How does an antibody hold a surface where greasy side chains lie right beside charges of both signs? Covering hydrocarbon is generally favorable, but covering a charged group costs it its water, and something must pay that back. That is the problem posed by this site on the PDZ domain of human signal-induced proliferation-associated 1-like protein 3, where a helix, strands and loops meet.

The target sequence: DMTLRRNGLGQLGFHVKYDGTVAEVEDYGFAWQAGLRQGSRLVEICKVAVVTLTHDQMIDLLRTSVTVKVVIIPPFE

The starting antibody Fv: VH: QVQLQQSAAELARPGASVKMSCKASGYLFTELAMHWVKQRPGQGLEWIGYIDPYSGKIEYNQNFKDKTTLTADKSSSTAYMQLNSLTSEDSAVYYCARDYFKRAFKYWGQGTLVTVSA VL: DIVLTQSPASLAVSLGQRATISCRASESINGDTGSFLNWFQQTPGQPPKLLIYGTSKLASGVPARFSGSGSGTDFSLNIHPMEEDDTAMYFCQQLDGGRGTFGGGTKLEIK

A model of the two together, with the target as the first chain:
């Protein structure tokens, strides 16, 4: 598990693909500092399983939640 | 990897319209805005505007508001730009671009050349 | 509407020497409010390539001989040492809340 913070501009510091795989992480942003890396797979967002979310619902959770908790699978497994 | 693939060059007559495309891959299309940029031959870059595919929000440079129409198709991950009432001043390369965390335009399409000739 | 004025419009620099390109903004650019000053390189027939973002941060894969500096309204791109591959057009850009503005460009050549 990890808790993701927003920077002073309200940004979490990463972007995803359609399947919840992390496409991009801002260099040395809060997400990167928390250990998030490109290729990580989000399996839960705010205790909701990603497989149960539509693409719009996933974006809505990431855009609107003050504190974002995620469960991830790292890219090097 | 993030890729932006633009449609082929267009040859058009004055007064016509053209519609070009920018197909995105490597990221969730609806998560991020798509920007468009004009470059006339041998000249600088002009920002045209952006569309946010999630909300449908569009922002235009005021100089392009009456010239251009931005749209997006979520199902094909494709953004479109239509140029109306073409004149020779519209002859240019048009790029789509995506930002890097709202800092800068990191990802660019290869450009679509529009040539307007009588 | 911010105006970005680049100088010089054209610059020739000997191999191994220092090239400096200036960008002056009509209004202050401050990252704390979400306004960023960026630099791009463009070779003929290619889209622009991001070199520097947020005034001084080097984009991934860009050689360390490129550097950026400045604050407020005055910004600079520095290239040292000048190499043959650096012959290109260079543009500054402000990105502010998703809205972009570009400078007029500087043509850089080997002397």
């Amino acid at each position: 598990d990890m808790t993701l913070r927003r920077n002073g501009l309200g940004q979490l510091g990463f972007h995803v693909k359609y399947d919840g795989t992390v496409a991009e992480v801002e260099d040395y942003g809060f997400a990167w500092q928390a250990g998030l890396r490109q290729g990580s797979r989000l399996v839960e967002i705010c205790k909701v399983a990603v497989v149960t979310l539509t693409h719009d619902q996933m974006i809505d959770l990431l855009r609107t939640s003050v504190t974002v908790k995620v469960v991830i699978i790292p890219p090097f497994e | 990897q993030v890729q932006l693939q633009q449609s082929a060059a267009e040859l058009a007559r004055p007064g016509a319209s053209v519609k070009m495309s920018c197909k995105a891959s490597g990221y969730l299309f609806t998560e991020l805005a798509m920007h468009w940029v004009k470059q006339r031959p041998g000249q600088g870059l002009e920002w045209i505007g952006y569309i946010d595919p999630y909300s449908g929000k569009i922002e235009y440079n005021q100089n392009f508001k009456d010239k251009t129409t931005l749209t997006a198709d979520k199902s094909s991950s494709t953004a479109y730009m239509q140029l109306n009432s073409l004149t020779s001043e519209d002859s240019a390369v048009y790029y789509c671009a995506r930002d890097y965390f709202k800092r800068a335009f990191k990802y660019w399409g290869q450009g679509t050349l529009v040539t307007v000739s009588a | 509407d911010i105006v970005l004025t680049q100088s010089p419009a054209s610059l020739a620099v000997s191999l191994g020497q220092r090239a400096t390109i200036s960008c002056r903004a009509s209004e202050s650019i401050n990252g704390d409010t979400g306004s960023f000053l960026n630099w791009f390189q463009q070779t003929p027939g290619q889209p622009p390539k991001l070199l520097i973002y947020g005034t001084s941060k080097l984009a991934s894969g860009v050689p360390a001989r490129f550097s950026g500096s400045g604050s407020g309204t005055d910004f600079s791109l520095n290239i040292h040492p000048m190499e043959e591959d650096d012959t290109a057009m260079y543009f500054c850009q402000q990105l502010d809340g998703g809205r972009g503005t570009f400078g007029g460009g500087t043509k850089l050549e080997i002397k």

Every structure and every effect on binding here is a computed prediction, plausible perhaps, but never measured. Numbering runs sequentially along each chain and follows no antibody scheme. Binder residues carry VH or VL, and unmarked residues belong to the target. Each mutant is built on and compared with the incumbent, the best design so far.

What happens with VH p.Leu28Ile, in CDR-H1? The mutant is predicted to bind worse. VH Leu28 lies against Val16, Lys17, Tyr18, His55 and Ile59, and forms a backbone-to-backbone hydrogen bond with Val16. Isoleucine branches closer to the backbone, which might disturb that fit, but the mutant cannot be placed reliably on the target, so no contacts can tell us.

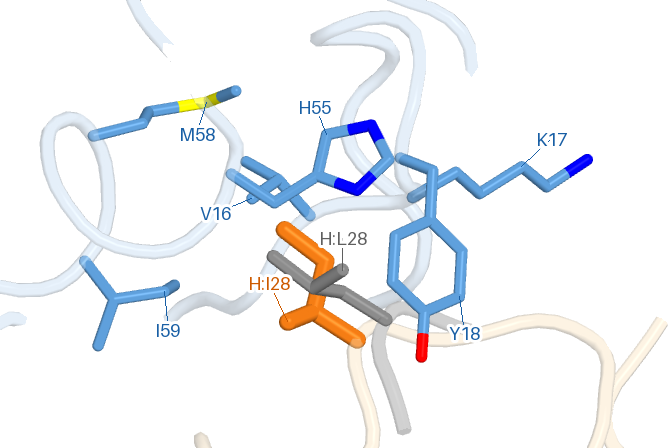
VH p.Leu28Ile near target Val16, Tyr18 and Ile59, with the old side chain gray, the new one orange and target residues blue. In every panel, a dashed line is a polar contact in that particular model; only those that persist from model to model count as bonds in the text.

And VH p.Leu28Ile + p.Leu32Val, both in CDR-H1? This pair is predicted to boost binding and becomes the incumbent. VH Ile28 keeps the leucine's contacts except for His55, and VH Val32 still touches His15. Nearby, VH Glu31 gains packing against Val16 and loses a backbone hydrogen bond to Arg63. Since isoleucine alone underperformed, the valine makes the difference in this background, perhaps because a smaller residue lets the loop settle. Valine alone is untested.

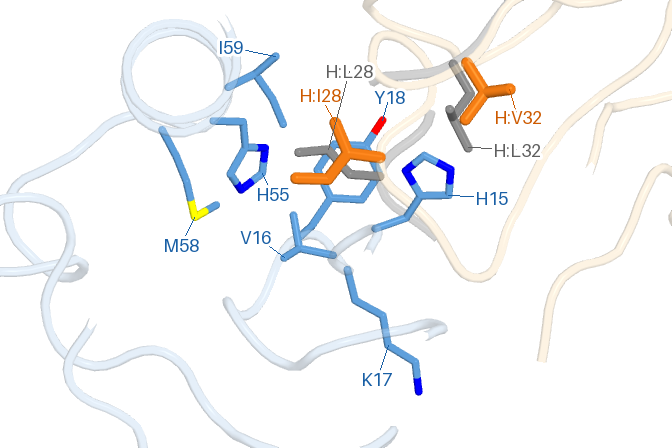
VH p.Leu28Ile + p.Leu32Val beside target His15, Val16, Tyr18 and Ile59.

What does VH p.Asp52Phe + p.Tyr54Glu do in CDR-H2? It underperforms badly in silico. In the incumbent, VH Asp52 forms a salt bridge with Arg63, while VH Tyr54 rests on Ile59 and Arg63 and hydrogen-bonds to Asp60. Phenylalanine cannot make that bridge, and glutamate could bring a negative charge near Asp60. Either might matter, but no trustworthy model of the complex emerges.

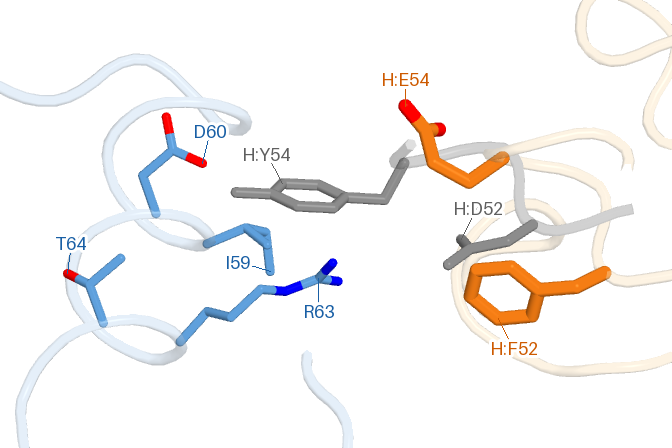
VH p.Asp52Phe + p.Tyr54Glu with target Ile59, Asp60, Arg63 and Thr64.

How does VH p.Tyr54Lys + p.Arg103Asn fare, spanning CDR-H2 and CDR-H3? Binding is predicted to diminish. VH Lys54 gives up the ring's contacts and puts a positive charge close to Arg63. VH Asn103 has only a hydrogen bond to Glu26, where arginine had a salt bridge plus a hydrogen bond to Gln11. VH Ile28 also loses Ile59 and its backbone bond to Val16. Both mutations look electrostatically costly, and we cannot divide the blame.

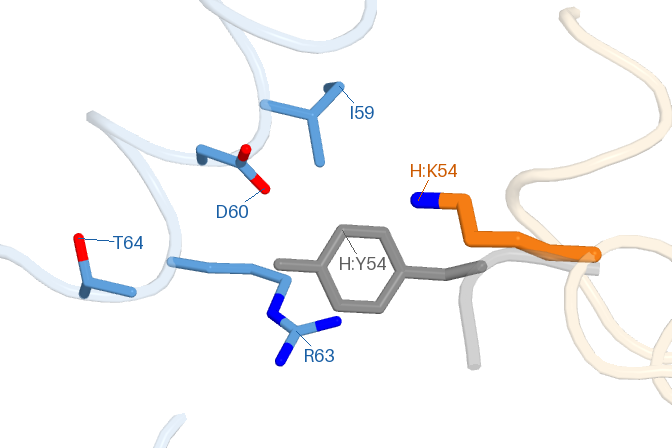
The VH p.Tyr54Lys mutation with target Ile59, Asp60, Arg63 and Thr64.

What about VH p.Glu31Met, back in CDR-H1? The mutant is predicted to bind better and takes over as incumbent. Glutamate touched His15, Val16 and Ile59 and hydrogen-bonded to the Val16 backbone. Methionine instead settles against Ile59, Leu62 and Arg63 on the helix. A flexible, uncharged chain probably suits this greasy patch better than a carboxylate that must shed water. The gain comes despite lost hydrogen bonds elsewhere, to Tyr18 and Gln11, so tallying hydrogen bonds would mislead us.

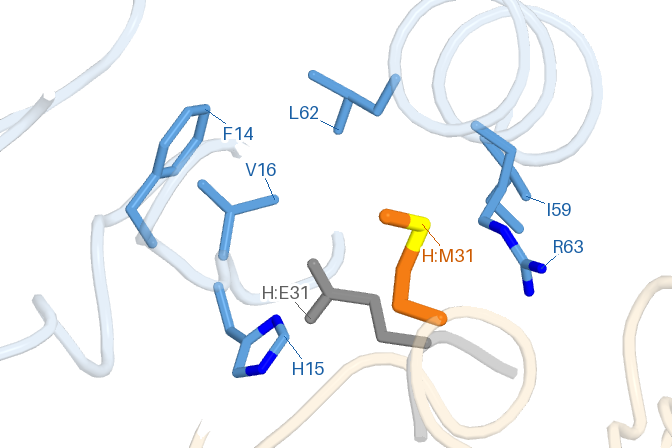
VH p.Glu31Met among target His15, Val16, Ile59, Leu62 and Arg63.

What follows from VH p.Phe101His, one ring for another in CDR-H3? It is predicted to diminish binding sharply. Phenylalanine spreads across Gly13, Phe14, His15, Glu24, Val25 and Glu26, of which histidine retains only Gly13, Phe14 and Glu26. Neighboring VH Tyr100 loses Glu26 and its hydrogen bond to the Asp27 backbone. The smaller, more polar ring apparently fills this spot too poorly to keep the loop seated.

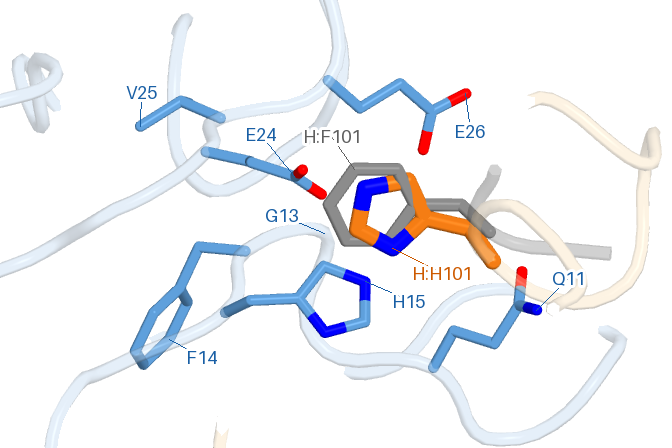
VH p.Phe101His with target Gly13, Phe14, His15 and Glu24 to Glu26.

What is the effect of VL p.Thr33Gly, in CDR-L1? Predicted binding is essentially unchanged, and the incumbent stays. Neither threonine nor glycine makes lasting contact with the target, so removing the side chain has little to disturb.

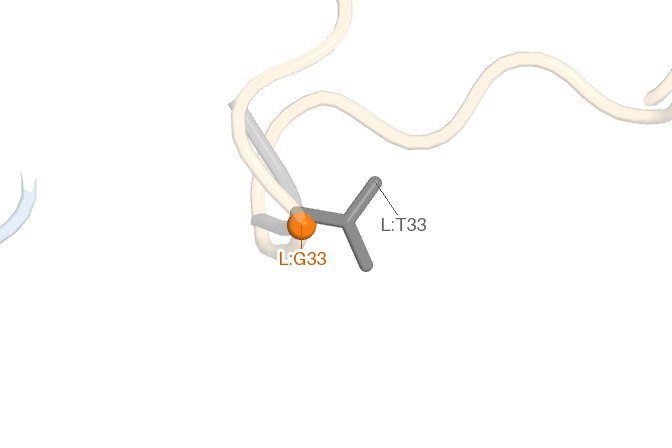
VL p.Thr33Gly, with no target residue close enough to draw.

How about VH p.Asp52Thr + p.Tyr54Lys in CDR-H2? This mutant is predicted to bind much worse. The salt bridge to Arg63 disappears, as do the tyrosine's contacts with Ile59, Asp60, Arg63 and Thr64, and neither replacement engages the target steadily. CDR-H1 loses some hold on Ile59, Leu62 and Arg63 too. New hydrogen bonds to Gln11 and Asp27 do not compensate. The original pair seems to secure the helix, although neither residue is tested separately.

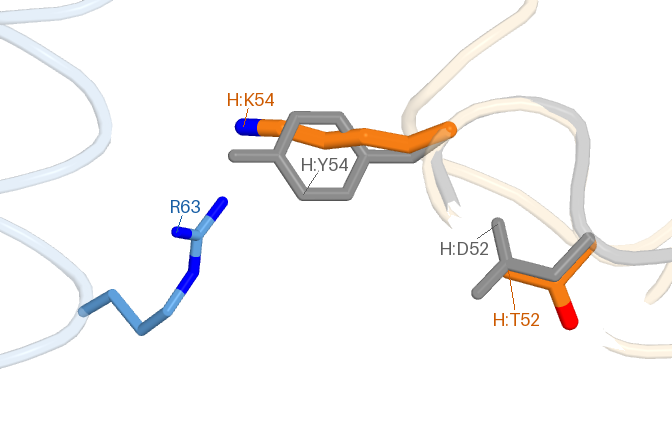
VH p.Asp52Thr + p.Tyr54Lys near target Arg63, with the old binder laid onto the new pose.

Where does VH p.Gly26Pro, in CDR-H1, leave us? It underperforms the incumbent in silico. Glycine only grazes Lys17 and Ala23, and proline only grazes Lys17 and Tyr18, so the contacts do not explain the result. Proline's restricted backbone may be a poor match for the shape of this loop.

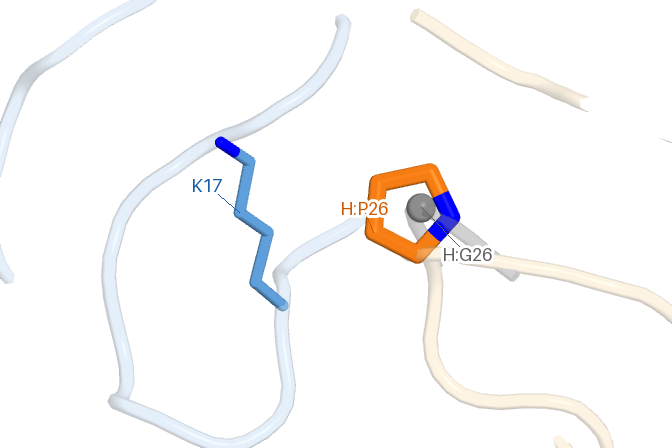
VH p.Gly26Pro next to target Lys17.

And VH p.Lys106His, in CDR-H3? The prediction is for worse binding. Lysine merely brushes Glu24, and histidine makes no consistent contact. However, VH Tyr100 and VH Tyr107 both stop packing against Glu24, even as VH Tyr100 gains a hydrogen bond to the Val25 backbone. The lysine may help by positioning its neighbors, or by keeping a positive charge near an acid.

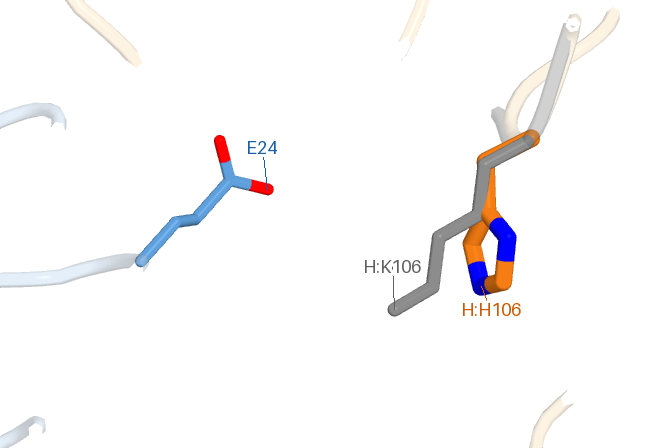
VH p.Lys106His near target Glu24.

What comes of the framework mutation VL p.Tyr53Leu? It performs about as well as the incumbent in silico and is not kept. Tyrosine has only a glancing contact with Asp27, and leucine has no stable one. That touch appears to be worth little.

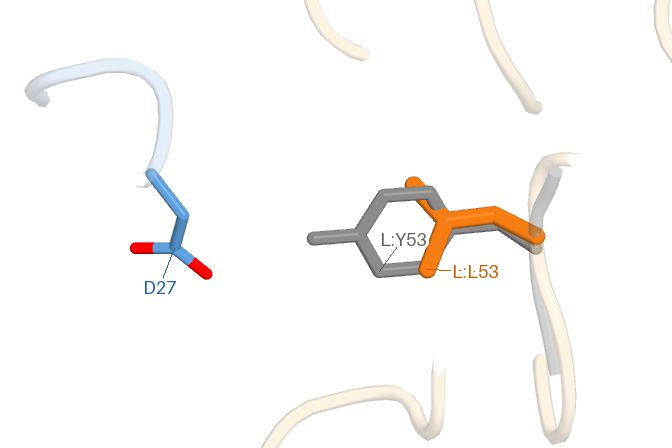
VL p.Tyr53Leu near target Asp27.

What does VH p.Thr30Arg do in CDR-H1? It outperforms the incumbent in silico and replaces it. Threonine contributed only a backbone hydrogen bond to Arg63. Arginine preserves that bond, lies along Ile59 and forms a salt bridge with Asp56. Its construction seems well matched to this helix, with a hydrocarbon stem for the greasy residue and a charged tip for the acid beside it.

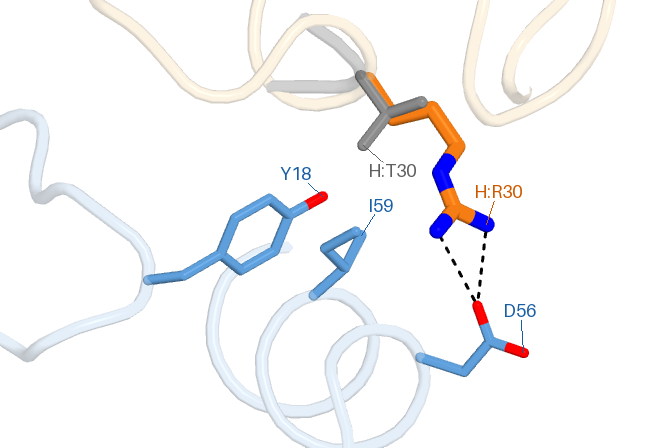
VH p.Thr30Arg with target Tyr18, Asp56 and Ile59.

How does CDR-H3 take VH p.Phe101Tyr + p.Lys102Arg? The pair is predicted to bind far worse. VH Tyr101 leaves Phe14, His15, Glu24 and Val25, keeping Gly13 and Glu26 and picking up Asn7, Gln11 and Gly29. VH Arg102 makes a backbone hydrogen bond to Gln11, where lysine had packed, and VH Arg103 loses its salt bridge with Glu26. Perhaps the original seat cannot accommodate a hydroxyl, which would agree with the histidine result, but the second mutation may contribute.

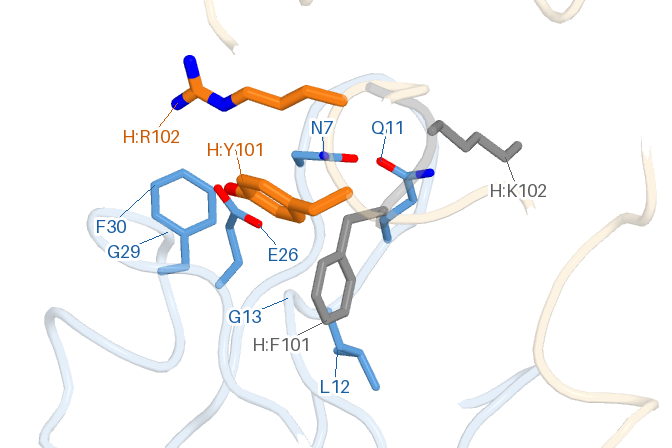
VH p.Phe101Tyr + p.Lys102Arg with target Asn7, Gln11, Gly13, Glu26 and Gly29.

What if VH p.Glu31Met is reversed alongside a CDR-L1 mutation, as VH p.Met31Glu + VL p.Phe36Met? Binding is predicted to diminish greatly. VH Glu31 hydrogen-bonds to His15 and the Val16 backbone but lacks methionine's contact with Leu62. VH Arg30 leaves Ile59, and VH Asp52 loses its bridge to Arg63. VL Met36, meanwhile, drops the phenylalanine's contact with Leu9. This fits the earlier preference for methionine at VH 31, though the VL mutation may share the cost.

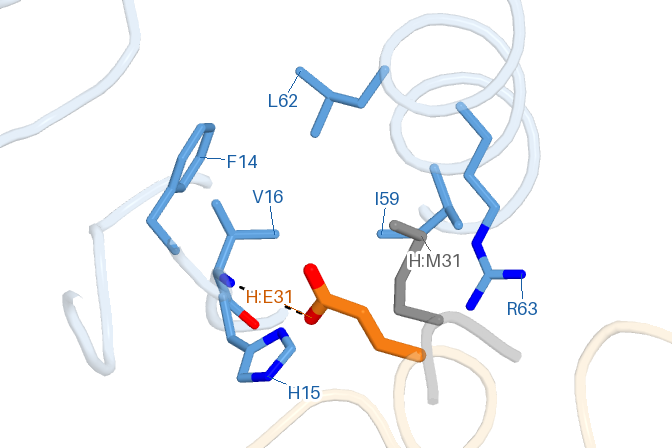
The VH p.Met31Glu mutation among target His15, Val16, Ile59, Leu62 and Arg63.

What about VH p.Lys102Tyr on its own, in CDR-H3? It underperforms by a wide margin in silico. Lysine rests against Gln11, whereas tyrosine turns to Glu26, packing on it and forming a hydrogen bond. VH Tyr100 then loses Glu26 and its bond to the Asp27 backbone. The new ring may be displacing a useful neighbor, and it also removes a positive charge near an acidic stretch.

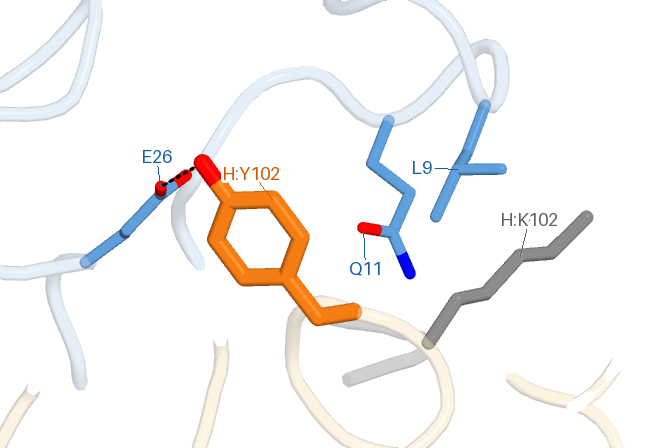
VH p.Lys102Tyr with target Leu9, Gln11 and Glu26.

What happens with VH p.Arg30Gly in CDR-H1? The mutant is predicted to bind worse. Glycine keeps the backbone hydrogen bond to Arg63 but loses Asp56 and Ile59. VH Ile28 gains contact with Met58 and a backbone bond to Val16, without making up the difference. Threonine, arginine and glycine all make the same bond to Arg63, so arginine's advantage most likely lies in its side chain.

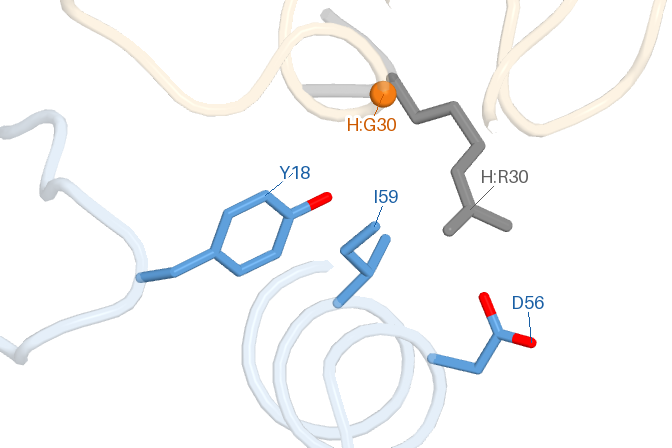
VH p.Arg30Gly with target Tyr18, Asp56 and Ile59.

And what of VL p.Gly34Ile, in CDR-L1? It is predicted to leave binding much the same, so the incumbent stands. Isoleucine packs against Leu9, which glycine scarcely reached, and VH Arg103 also gains contact there. But VL Phe36 loses Leu9, so the mutation seems mostly to exchange one partner for another.

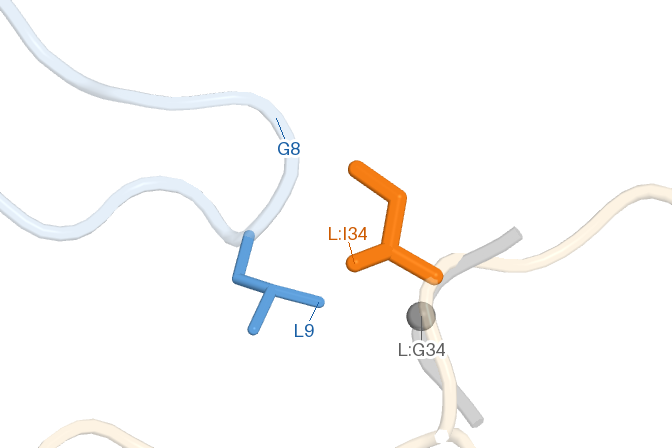
VL p.Gly34Ile beside target Gly8 and Leu9.

The best design overall carries VH p.Leu28Ile + p.Thr30Arg + p.Glu31Met + p.Leu32Val, all in CDR-H1. It is predicted to bind far better than the starting antibody, and its interface is modelled with confidence.

Its sequence: VH: QVQLQQSAAELARPGASVKMSCKASGYIFRMVAMHWVKQRPGQGLEWIGYIDPYSGKIEYNQNFKDKTTLTADKSSSTAYMQLNSLTSEDSAVYYCARDYFKRAFKYWGQGTLVTVSA VL: DIVLTQSPASLAVSLGQRATISCRASESINGDTGSFLNWFQQTPGQPPKLLIYGTSKLASGVPARFSGSGSGTDFSLNIHPMEEDDTAMYFCQQLDGGRGTFGGGTKLEIK

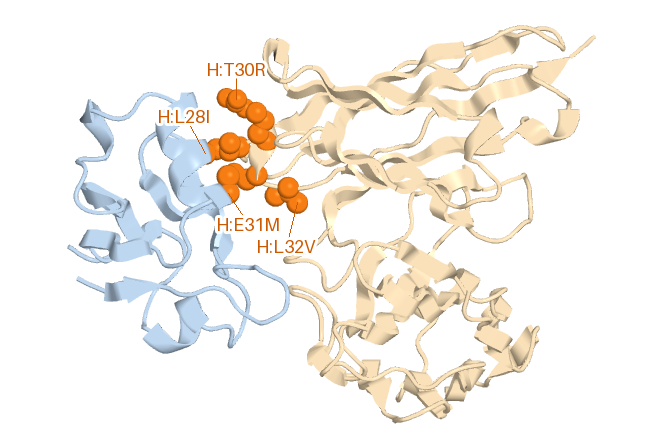
The whole final complex, with the target pale blue, the binder pale orange and side chains that differ from the start shown as orange spheres.

So what does this target want from a binder? On the helix, the predictions favor hydrocarbon against Ile59 and Leu62, supplied by methionine at VH 31, and a long positive side chain at VH 30 that crosses Ile59 to reach Asp56. They favor retaining VH Asp52 opposite Arg63, together with VH Tyr54 for packing and a hydrogen bond to Asp60. Beside His15 to Tyr18, the compact hydrophobic residues VH Ile28 and VH Val32 are favored as a pair.

Across the strands, the predictions favor a nonpolar aromatic ring at VH 101, flanked by VH Tyr100 and VH Lys102. The acids there are met by VH Arg98 and VH Tyr107 at Glu24 and by VH Arg103 at Glu26, with VH Lys106 nearby. VL plays a smaller part, chiefly offering a hydrophobic contact to Leu9.

The same predictions argue against a more polar ring at VH 101, an acid at VH 31, lysine at VH 54 beside Arg63, and proline at VH 26. They also discourage any new contact that comes at a neighbor's expense, as tyrosine at VH 102 appears to do.